The target is a thioredoxin family protein from Bacillaceae.

Target sequence: MSNKKLVSIEDFNEIKDKDVFFIFKHSTTCPISGSAFEEWNNFNDDFPHAKYYSLFVQEARELSNYIAESYNVKHESPQVLLVKNGEVVWHTSHWKITYSNLQDIWNQHFTN

Starting nanobody (VHH), numbered sequentially along the chain: EVQLQASGGGLVQPGGSLRLSCAASGISSGKYYMSWYRQAPGKQREVVATIFPGGLTNYQDSVEGRFTISRDMAKNTVYLQMNSLKPEDTAVYFCNASSPKYPGEDYWGQGTQVTVSS

Predicted structure:
């Protein structure tokens, strides 16, 4: 399954009712976000059964804020959200976005 | 020994329906990522639908809303209900069981042919 870029609130509204998916909020001006994005892409490649979405905060500030308000989760960038049955069940940001942490949360939510 | 027996393929007109079955033995289908893949001639095999332990599901965008993956724990069988079939859905369909603990440990069933044609 593919990693798709979200740019508008309409894009998000089309996917928000799916059973389970990840959102990555990327900041193109932050070196930490570049490293986090690499960890995210490596994780996506190894765990292809899930749905992965990304947005670039500089291109999609309205969308990024809408997502934070909709889920009542503080906006950060870089940030990963795990959405399950319409709720954010896990999120992390900055240097905590690692392959290992993504794998750990995967094991918590997708193996039982 | 793990075995996955896929069945239910056939020839159907556009707009028609088919149900694929994957009977599992040697594993509990509820403990594995159970998926349907498909492969059209000259194309790479692609994941179509997955059901996770616990019952969450994911679908390829092109089939979402038309296909439904489900599991019957009593029969240890996974199904793919395929509605509103299109010629683009023509492919060999494969059942897959993937280990949640050991990435890359996969079991594959035989393919079953689905042909959507006037």

All structures and binding effects here are computed, not measured, and may be mistaken.

The first step, L56R in the binder's CDR2, is predicted to weaken binding. Leu56 rests against the target's Asp19, Val20 and Lys84, whereas the arginine variant cannot be placed reliably on the target. A long, positively charged side chain may fit poorly beside a valine and a lysine, though without a dependable structure that is a guess.

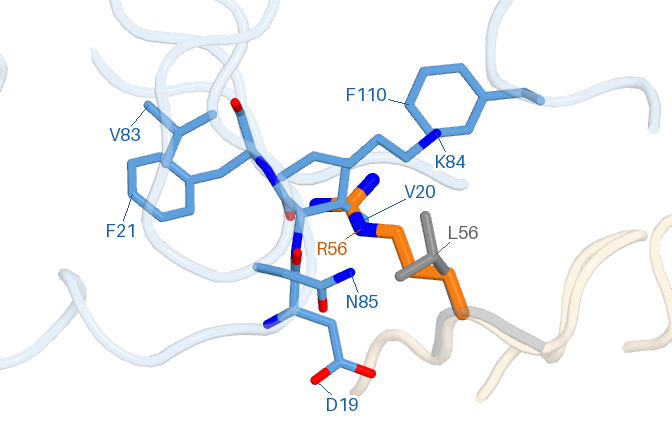
L56R, overlaid on the earlier design's pose, with the old side chain in gray, the new one in orange and target residues including Asp19, Val20 and Lys84 in blue. Here and below, any dashes link polar atoms that lie close in one sampled model; the text follows the consensus of the predictions, so the two can differ.

With K101L in CDR3, predicted affinity is essentially unchanged. Neither lysine nor leucine keeps a consistent contact with the target, so the added hydrophobic surface apparently has nothing to bury against. The binder's Thr50 loses its hydrogen bond to the target's His49, with no evident net cost. The starting design remains the parent sequence.

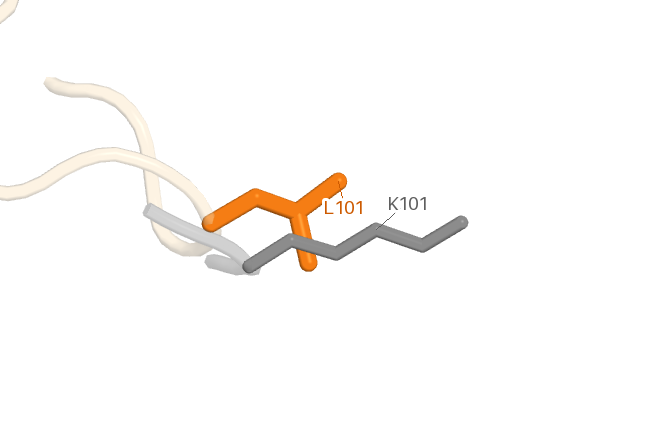
K101L, with no target residue near enough to be drawn.

Y33F in CDR1 is predicted to stabilize the complex. Removing the hydroxyl gives up a hydrogen bond to the target's Trp106, but the ring still lies against His49, Trp106 and Phe110. Nearby, the binder's Pro100 gains a backbone hydrogen bond to Trp106 and its Pro103 meets the target's Phe47. Lost are the contacts of the binder's Thr50 and Phe52 with His49, and of its Pro53 with the target's Asn112. This aromatic patch seems to prefer a nonpolar side chain at position 33, perhaps because Trp106 can then pair with the CDR3 backbone. The change enters the parent sequence.

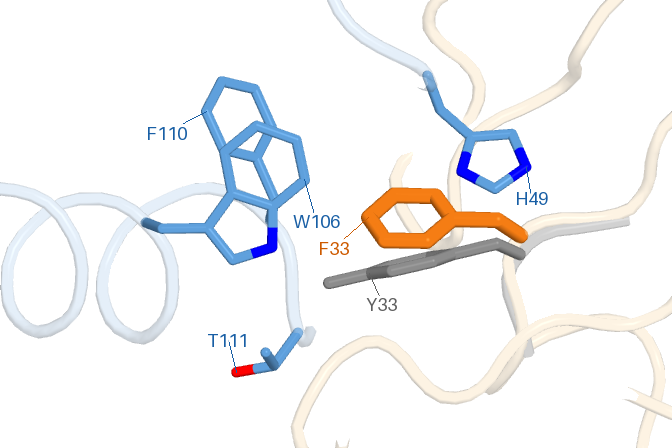
Y33F beside the target's His49, Trp106, Phe110 and Thr111.

Predicted affinity is lower with L56Q. Glutamine still touches the target's Asp19 and Val20 but no longer contacts Lys84. Much of a lysine side chain is hydrocarbon, which makes a reasonable surface for leucine, and a polar amide probably covers this spot less well.

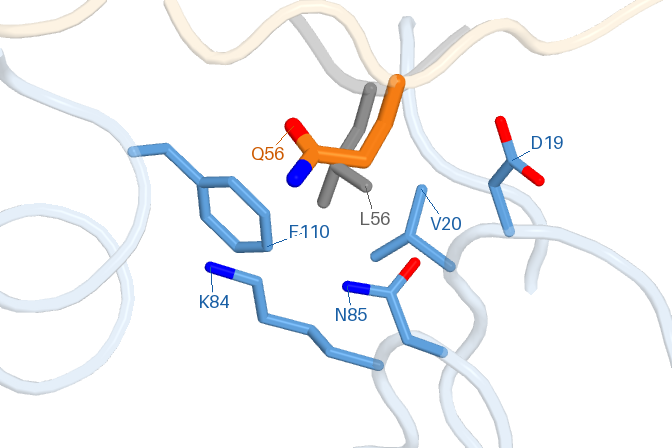
L56Q near the target's Asp19, Val20 and Lys84.

The next step, S98Q in CDR3, is predicted to destabilize the complex. Ser98 already touches the target's His49. Glutamine keeps that contact and adds a hydrogen bond, and the binder's Thr50 regains its own bond to the same histidine. The contacts do not explain the loss, although in general a new hydrogen bond has to pay for displacing water and immobilizing a flexible side chain.

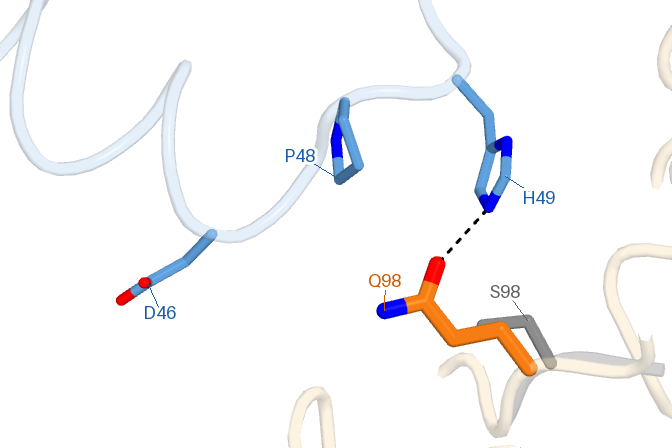
S98Q alongside the target's Asp46, Pro48 and His49.

T57Y in CDR2 is predicted to weaken binding. Thr57 hydrogen-bonds to the target's Asp19 through both its backbone and its side chain, and tyrosine keeps only the backbone bond. The binder's Phe33 also slips off the target's Phe110. Both threonine and tyrosine carry a hydroxyl, but tyrosine's sits much farther from the backbone, presumably too far out to serve this aspartate.

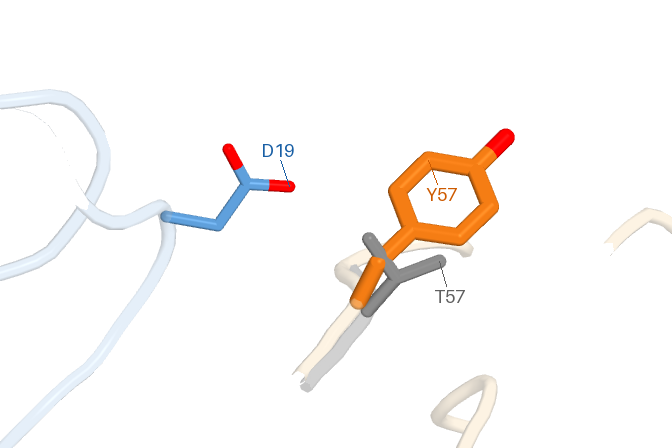
T57Y next to the target's Asp19.

Changing the neighboring residue, N58D, lowers predicted affinity. Asn58 hydrogen-bonds to the backbone of the target's His49 and leans on Lys51. Aspartate forms a salt bridge with that lysine but loses the bond to His49, as would be expected if the asparagine amide acts as a donor. Lys51 also gives up its hydrogen bond to the backbone of the binder's Tyr59 and its salt bridge with the binder's Asp61. The new charge pair seems to displace existing interactions that were worth more.

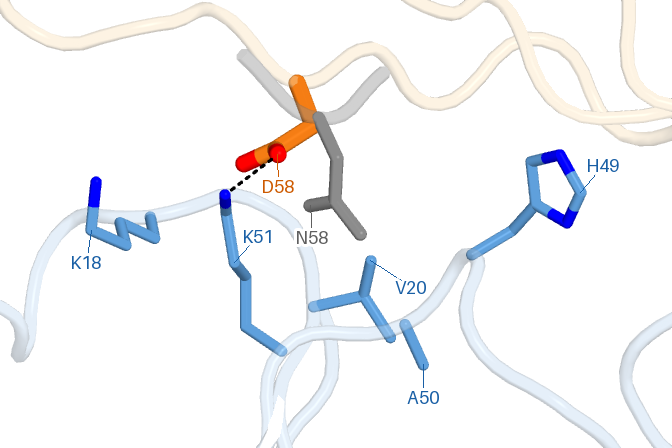
N58D with the target's His49, Ala50 and Lys51.

P100F in CDR3 is predicted to destabilize the complex considerably. Pro100 has a backbone hydrogen bond to the target's Trp106 and sits against Thr111. Phenylalanine trades these for packing on Phe47, His49 and Trp106. Elsewhere, the binder's Asn58, Asp61 and Pro103 lose contact with the target's Lys51, Lys18 and Phe47, respectively. An extra ring among aromatic residues looks attractive, but it may disturb a loop shape that proline maintains.

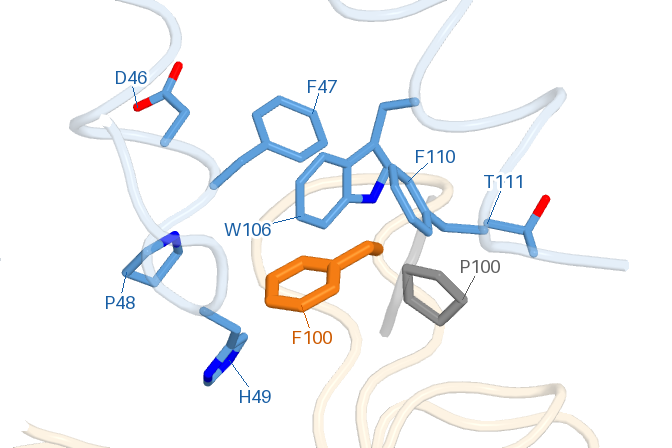
P100F among the target's Phe47, His49, Trp106 and Thr111.

With P53Q in CDR2, predicted affinity is lower. In the parent sequence, Pro53 only grazes the target's Phe110 and Asn112. Glutamine settles against Thr111, and the binder's Phe52 regains contact with the target's His49, so lost packing is not an obvious explanation. Proline restricts the backbone, and its value here may lie in shaping the CDR2 turn.

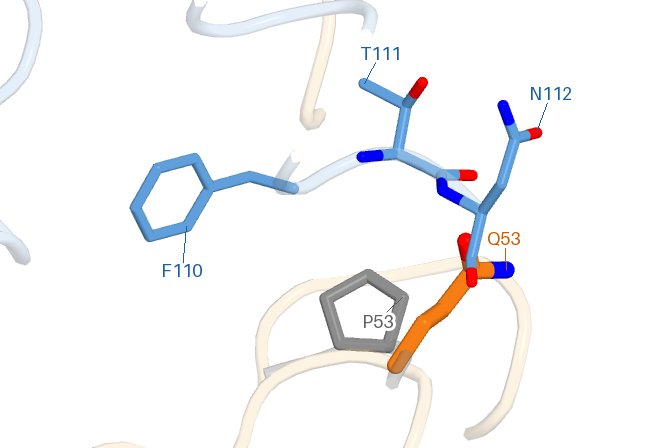
P53Q near the target's Phe110, Thr111 and Asn112.

N58F is predicted to weaken binding greatly. Where Asn58 bonds to the backbone of the target's His49 and touches Lys51, the phenylalanine variant has no trustworthy bound arrangement to inspect. The ring is bulkier and, like aspartate, has no side-chain donor. Together the two changes suggest that this position needs a compact group able to donate a hydrogen bond.

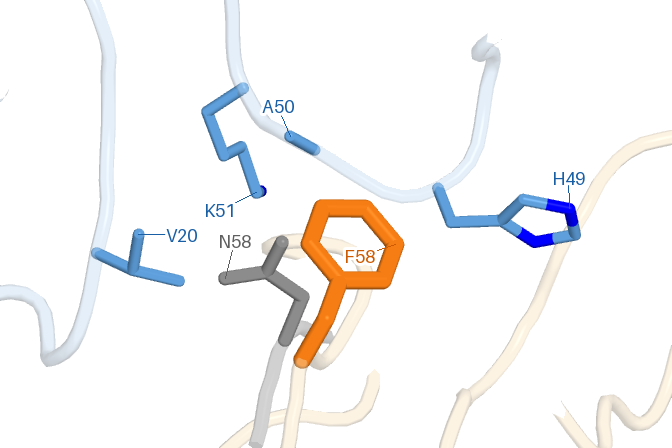
N58F with the target's Val20, His49, Ala50 and Lys51.

G104R in CDR3 is predicted to strengthen binding. Gly104 has no lasting contact with the target, while arginine reaches Pro48. The binder's Tyr102 also comes to rest on the target's Asp46 and Phe47, as its Pro103 leaves Phe47. The long side chain appears to widen the interface and help reseat the loop. Its positive charge may suit the nearby Asp46, although no salt bridge is seen. The parent sequence now carries both Y33F and G104R.

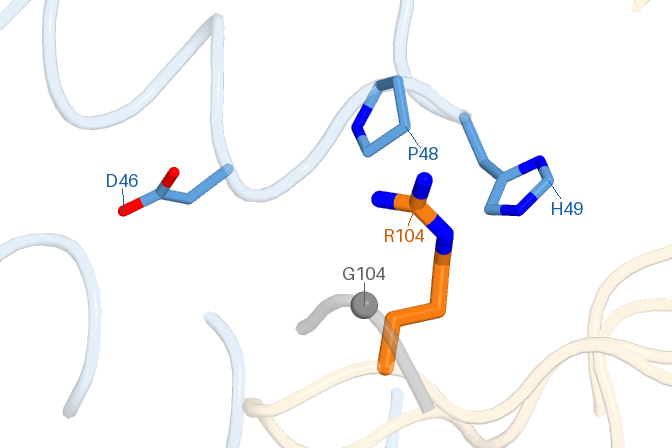
G104R beside the target's Asp46, Pro48 and His49.

Predicted affinity is much lower after F52L in CDR2. In this parent sequence, Phe52 spans the target's Val20 and Phe110, and leucine holds on to Phe110 alone. The binder's Thr50 gains packing on the target's His49, but its Ser98 loses a hydrogen bond to that histidine and its Arg104 comes off the target's Pro48. Hydrophobic character is apparently not enough here, and the reach and flat face of the ring probably matter too.

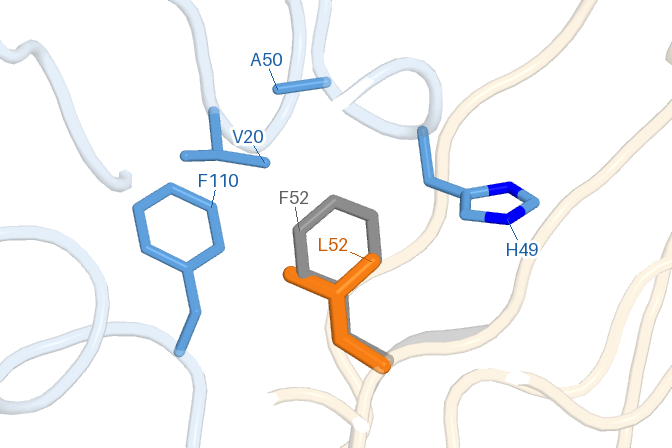
F52L with the target's Val20, His49 and Phe110.

L56F is predicted to destabilize the complex sharply. Phenylalanine touches the same target residues as leucine: Asp19, Val20 and Lys84. Farther away, the binder's Arg104 gains a hydrogen bond to the backbone of the target's Asp46, and framework residue Val47 loses the target's Met1. These shifts do not readily account for so large a drop. The ring may simply be the wrong shape, nudging the whole nanobody out of its preferred seat.

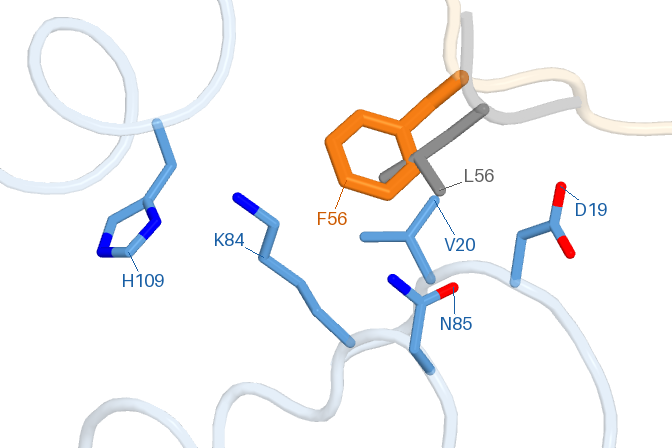
L56F against the target's Asp19, Val20 and Lys84.

R104T gives lower predicted affinity than the parent sequence. Threonine loses arginine's contact with the target's Pro48 and makes no stable one of its own. The binder's Tyr102 also lifts away from the target's Asp46 and Phe47, while its Thr50 picks up packing on His49 of the target. This largely undoes the contacts that arrived with G104R, suggesting that the benefit depends on arginine's length or charge and not merely on replacing glycine.

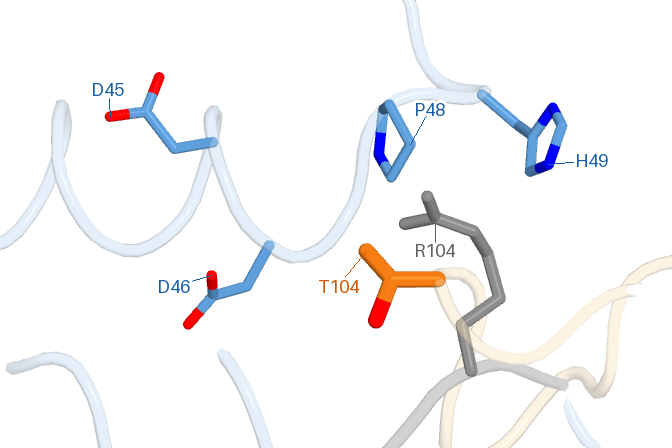
R104T near the target's Asp45, Asp46 and Pro48.

For P100D, binding is predicted to be far weaker. Aspartate keeps the backbone hydrogen bond to the target's Trp106, leaves Thr111, packs against His49 and Trp106, and hydrogen-bonds to His49. The binder's Thr50 and Phe52 also gain packing in that patch. However, its Ser98 loses a hydrogen bond to His49, and its Tyr102 parts from the target's Asp46 and Phe47. Burying a charge among aromatic rings may be costly, and as with phenylalanine, proline's hold on the loop is gone.

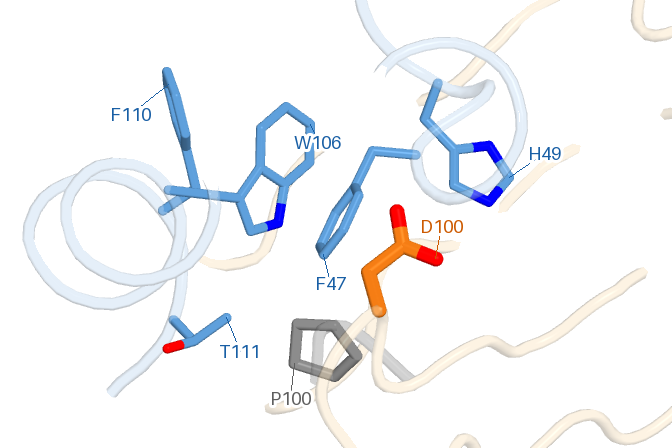
P100D among the target's Phe47, His49, Trp106 and Thr111.

Trimming the CDR2 leucine with L56A lowers predicted affinity by a wide margin. Alanine retains contact with the target's Val20 but falls short of Asp19 and Lys84. It probably leaves unfilled the space that leucine occupies, so both a smaller and a larger hydrophobic residue fare poorly here.

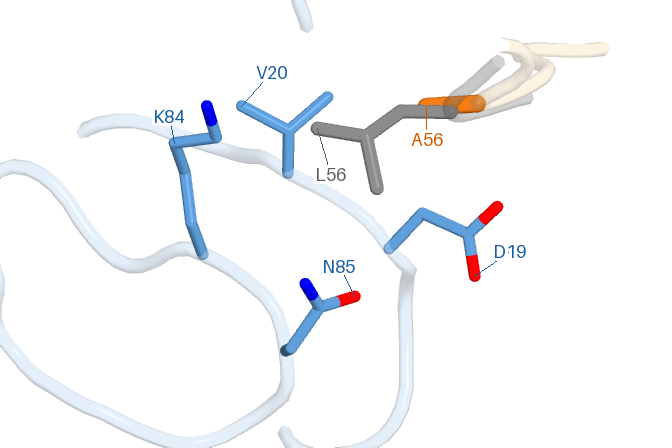
L56A facing the target's Asp19, Val20 and Lys84.

P100S is predicted to destabilize the complex strongly. Serine preserves both the backbone hydrogen bond to the target's Trp106 and the packing on Thr111. The binder's Ser35 and Thr50 even gain contacts with the target's His49, though its Tyr102 loses the target's Phe47. Since aromatic, acidic and small polar replacements all do badly, the likeliest common cause is the loss of proline's rigid backbone. Each also costs CDR3 a neighboring residue's contact with Phe47.

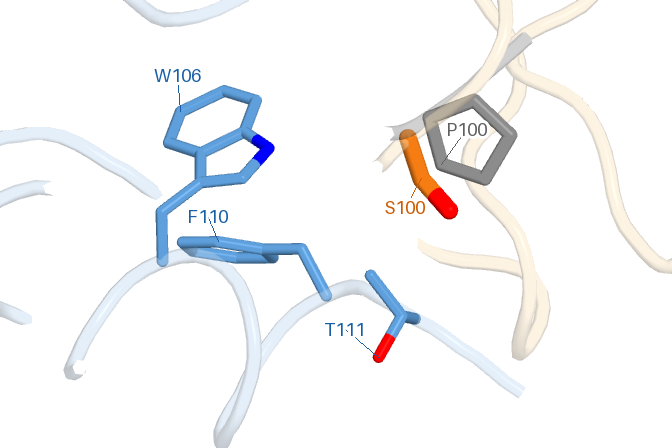
P100S beside the target's Trp106, Phe110 and Thr111.

With L56I, predicted affinity is far lower. Leucine's fit against the target's Asp19, Val20 and Lys84 gives way to a model too uncertain to read contacts from. Isoleucine has the same size and similar hydrophobicity, but it branches closer to the backbone. Taken with the other changes at this position, that points to a need for leucine's particular shape.

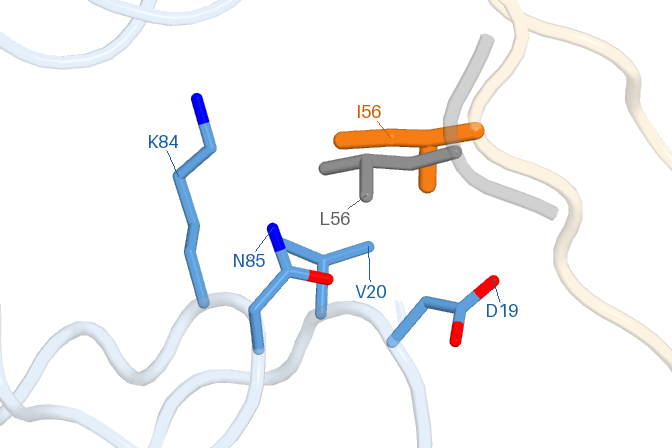
L56I with the target's Asp19, Val20 and Lys84.

F33I in CDR1 is predicted to strengthen binding. In the parent sequence, Phe33 touches the target's His49 and Trp106, and isoleucine keeps only His49. However, the binder's Phe52 now packs on both His49 and Trp106, and its Pro53 meets the target's Thr111. A smaller nonpolar residue plausibly leaves room for CDR2 to close on the aromatic patch. As with Y33F, position 33 gives up a direct interaction while its neighbors gain others. The change is kept.

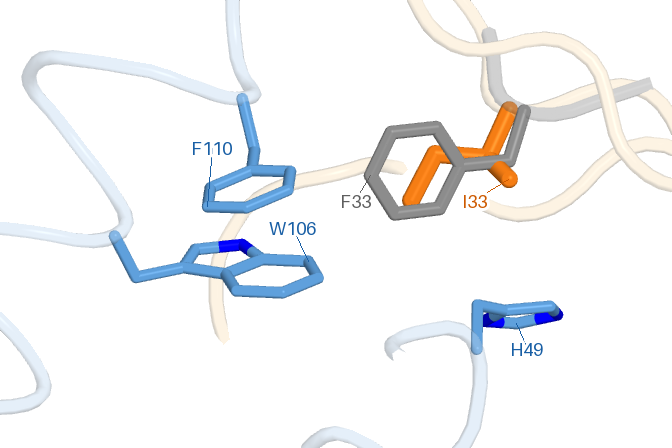
F33I next to the target's His49, Trp106 and Phe110.

That variant is the best design of the run. It differs from the start by Y33I, reached through phenylalanine, and G104R. Its predicted affinity is much higher than the starting design's, and its interface is modelled with confidence.

Final sequence: EVQLQASGGGLVQPGGSLRLSCAASGISSGKYIMSWYRQAPGKQREVVATIFPGGLTNYQDSVEGRFTISRDMAKNTVYLQMNSLKPEDTAVYFCNASSPKYPREDYWGQGTQVTVSS

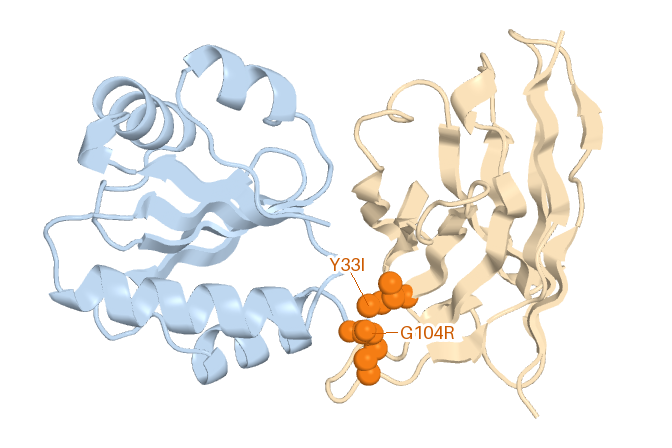
The whole final complex, with the target in pale blue, the binder in pale orange and the side chains that differ from the start as orange spheres.

For this target, the predictions favor a binder that covers the aromatic patch of His49, Trp106 and Phe110 with well-fitted nonpolar side chains. On the binder, that means a phenylalanine ring at position 52 and a modest hydrophobic residue at 33, where isoleucine does better than phenylalanine and phenylalanine better than tyrosine.

Along the rest of CDR2, they favor leucine specifically at 56, against the target's Asp19, Val20 and Lys84. Binder position 57 suits a short hydroxyl side chain for Asp19, and 58 a small neutral amide for the His49 backbone. In the final model, framework residues Asp61 and Glu64 add salt bridges to the target's Lys18, though neither was varied.

In CDR3, the preference is for proline at 100, with its backbone bonded to the target's Trp106, and a small serine at 98. Arginine is favored at 104, where it reaches the target's Pro48 and accompanies the packing of the binder's Tyr102 on the target's Asp46 and Phe47.

The predictions argue against replacing the binder's prolines at 53 and 100, altering the size or branching of its Leu56, or putting bulky rings at 57 and 58. They also discourage chasing an extra hydrogen bond or salt bridge for its own sake, since S98Q, N58D and P100D each add one and are each predicted to weaken binding.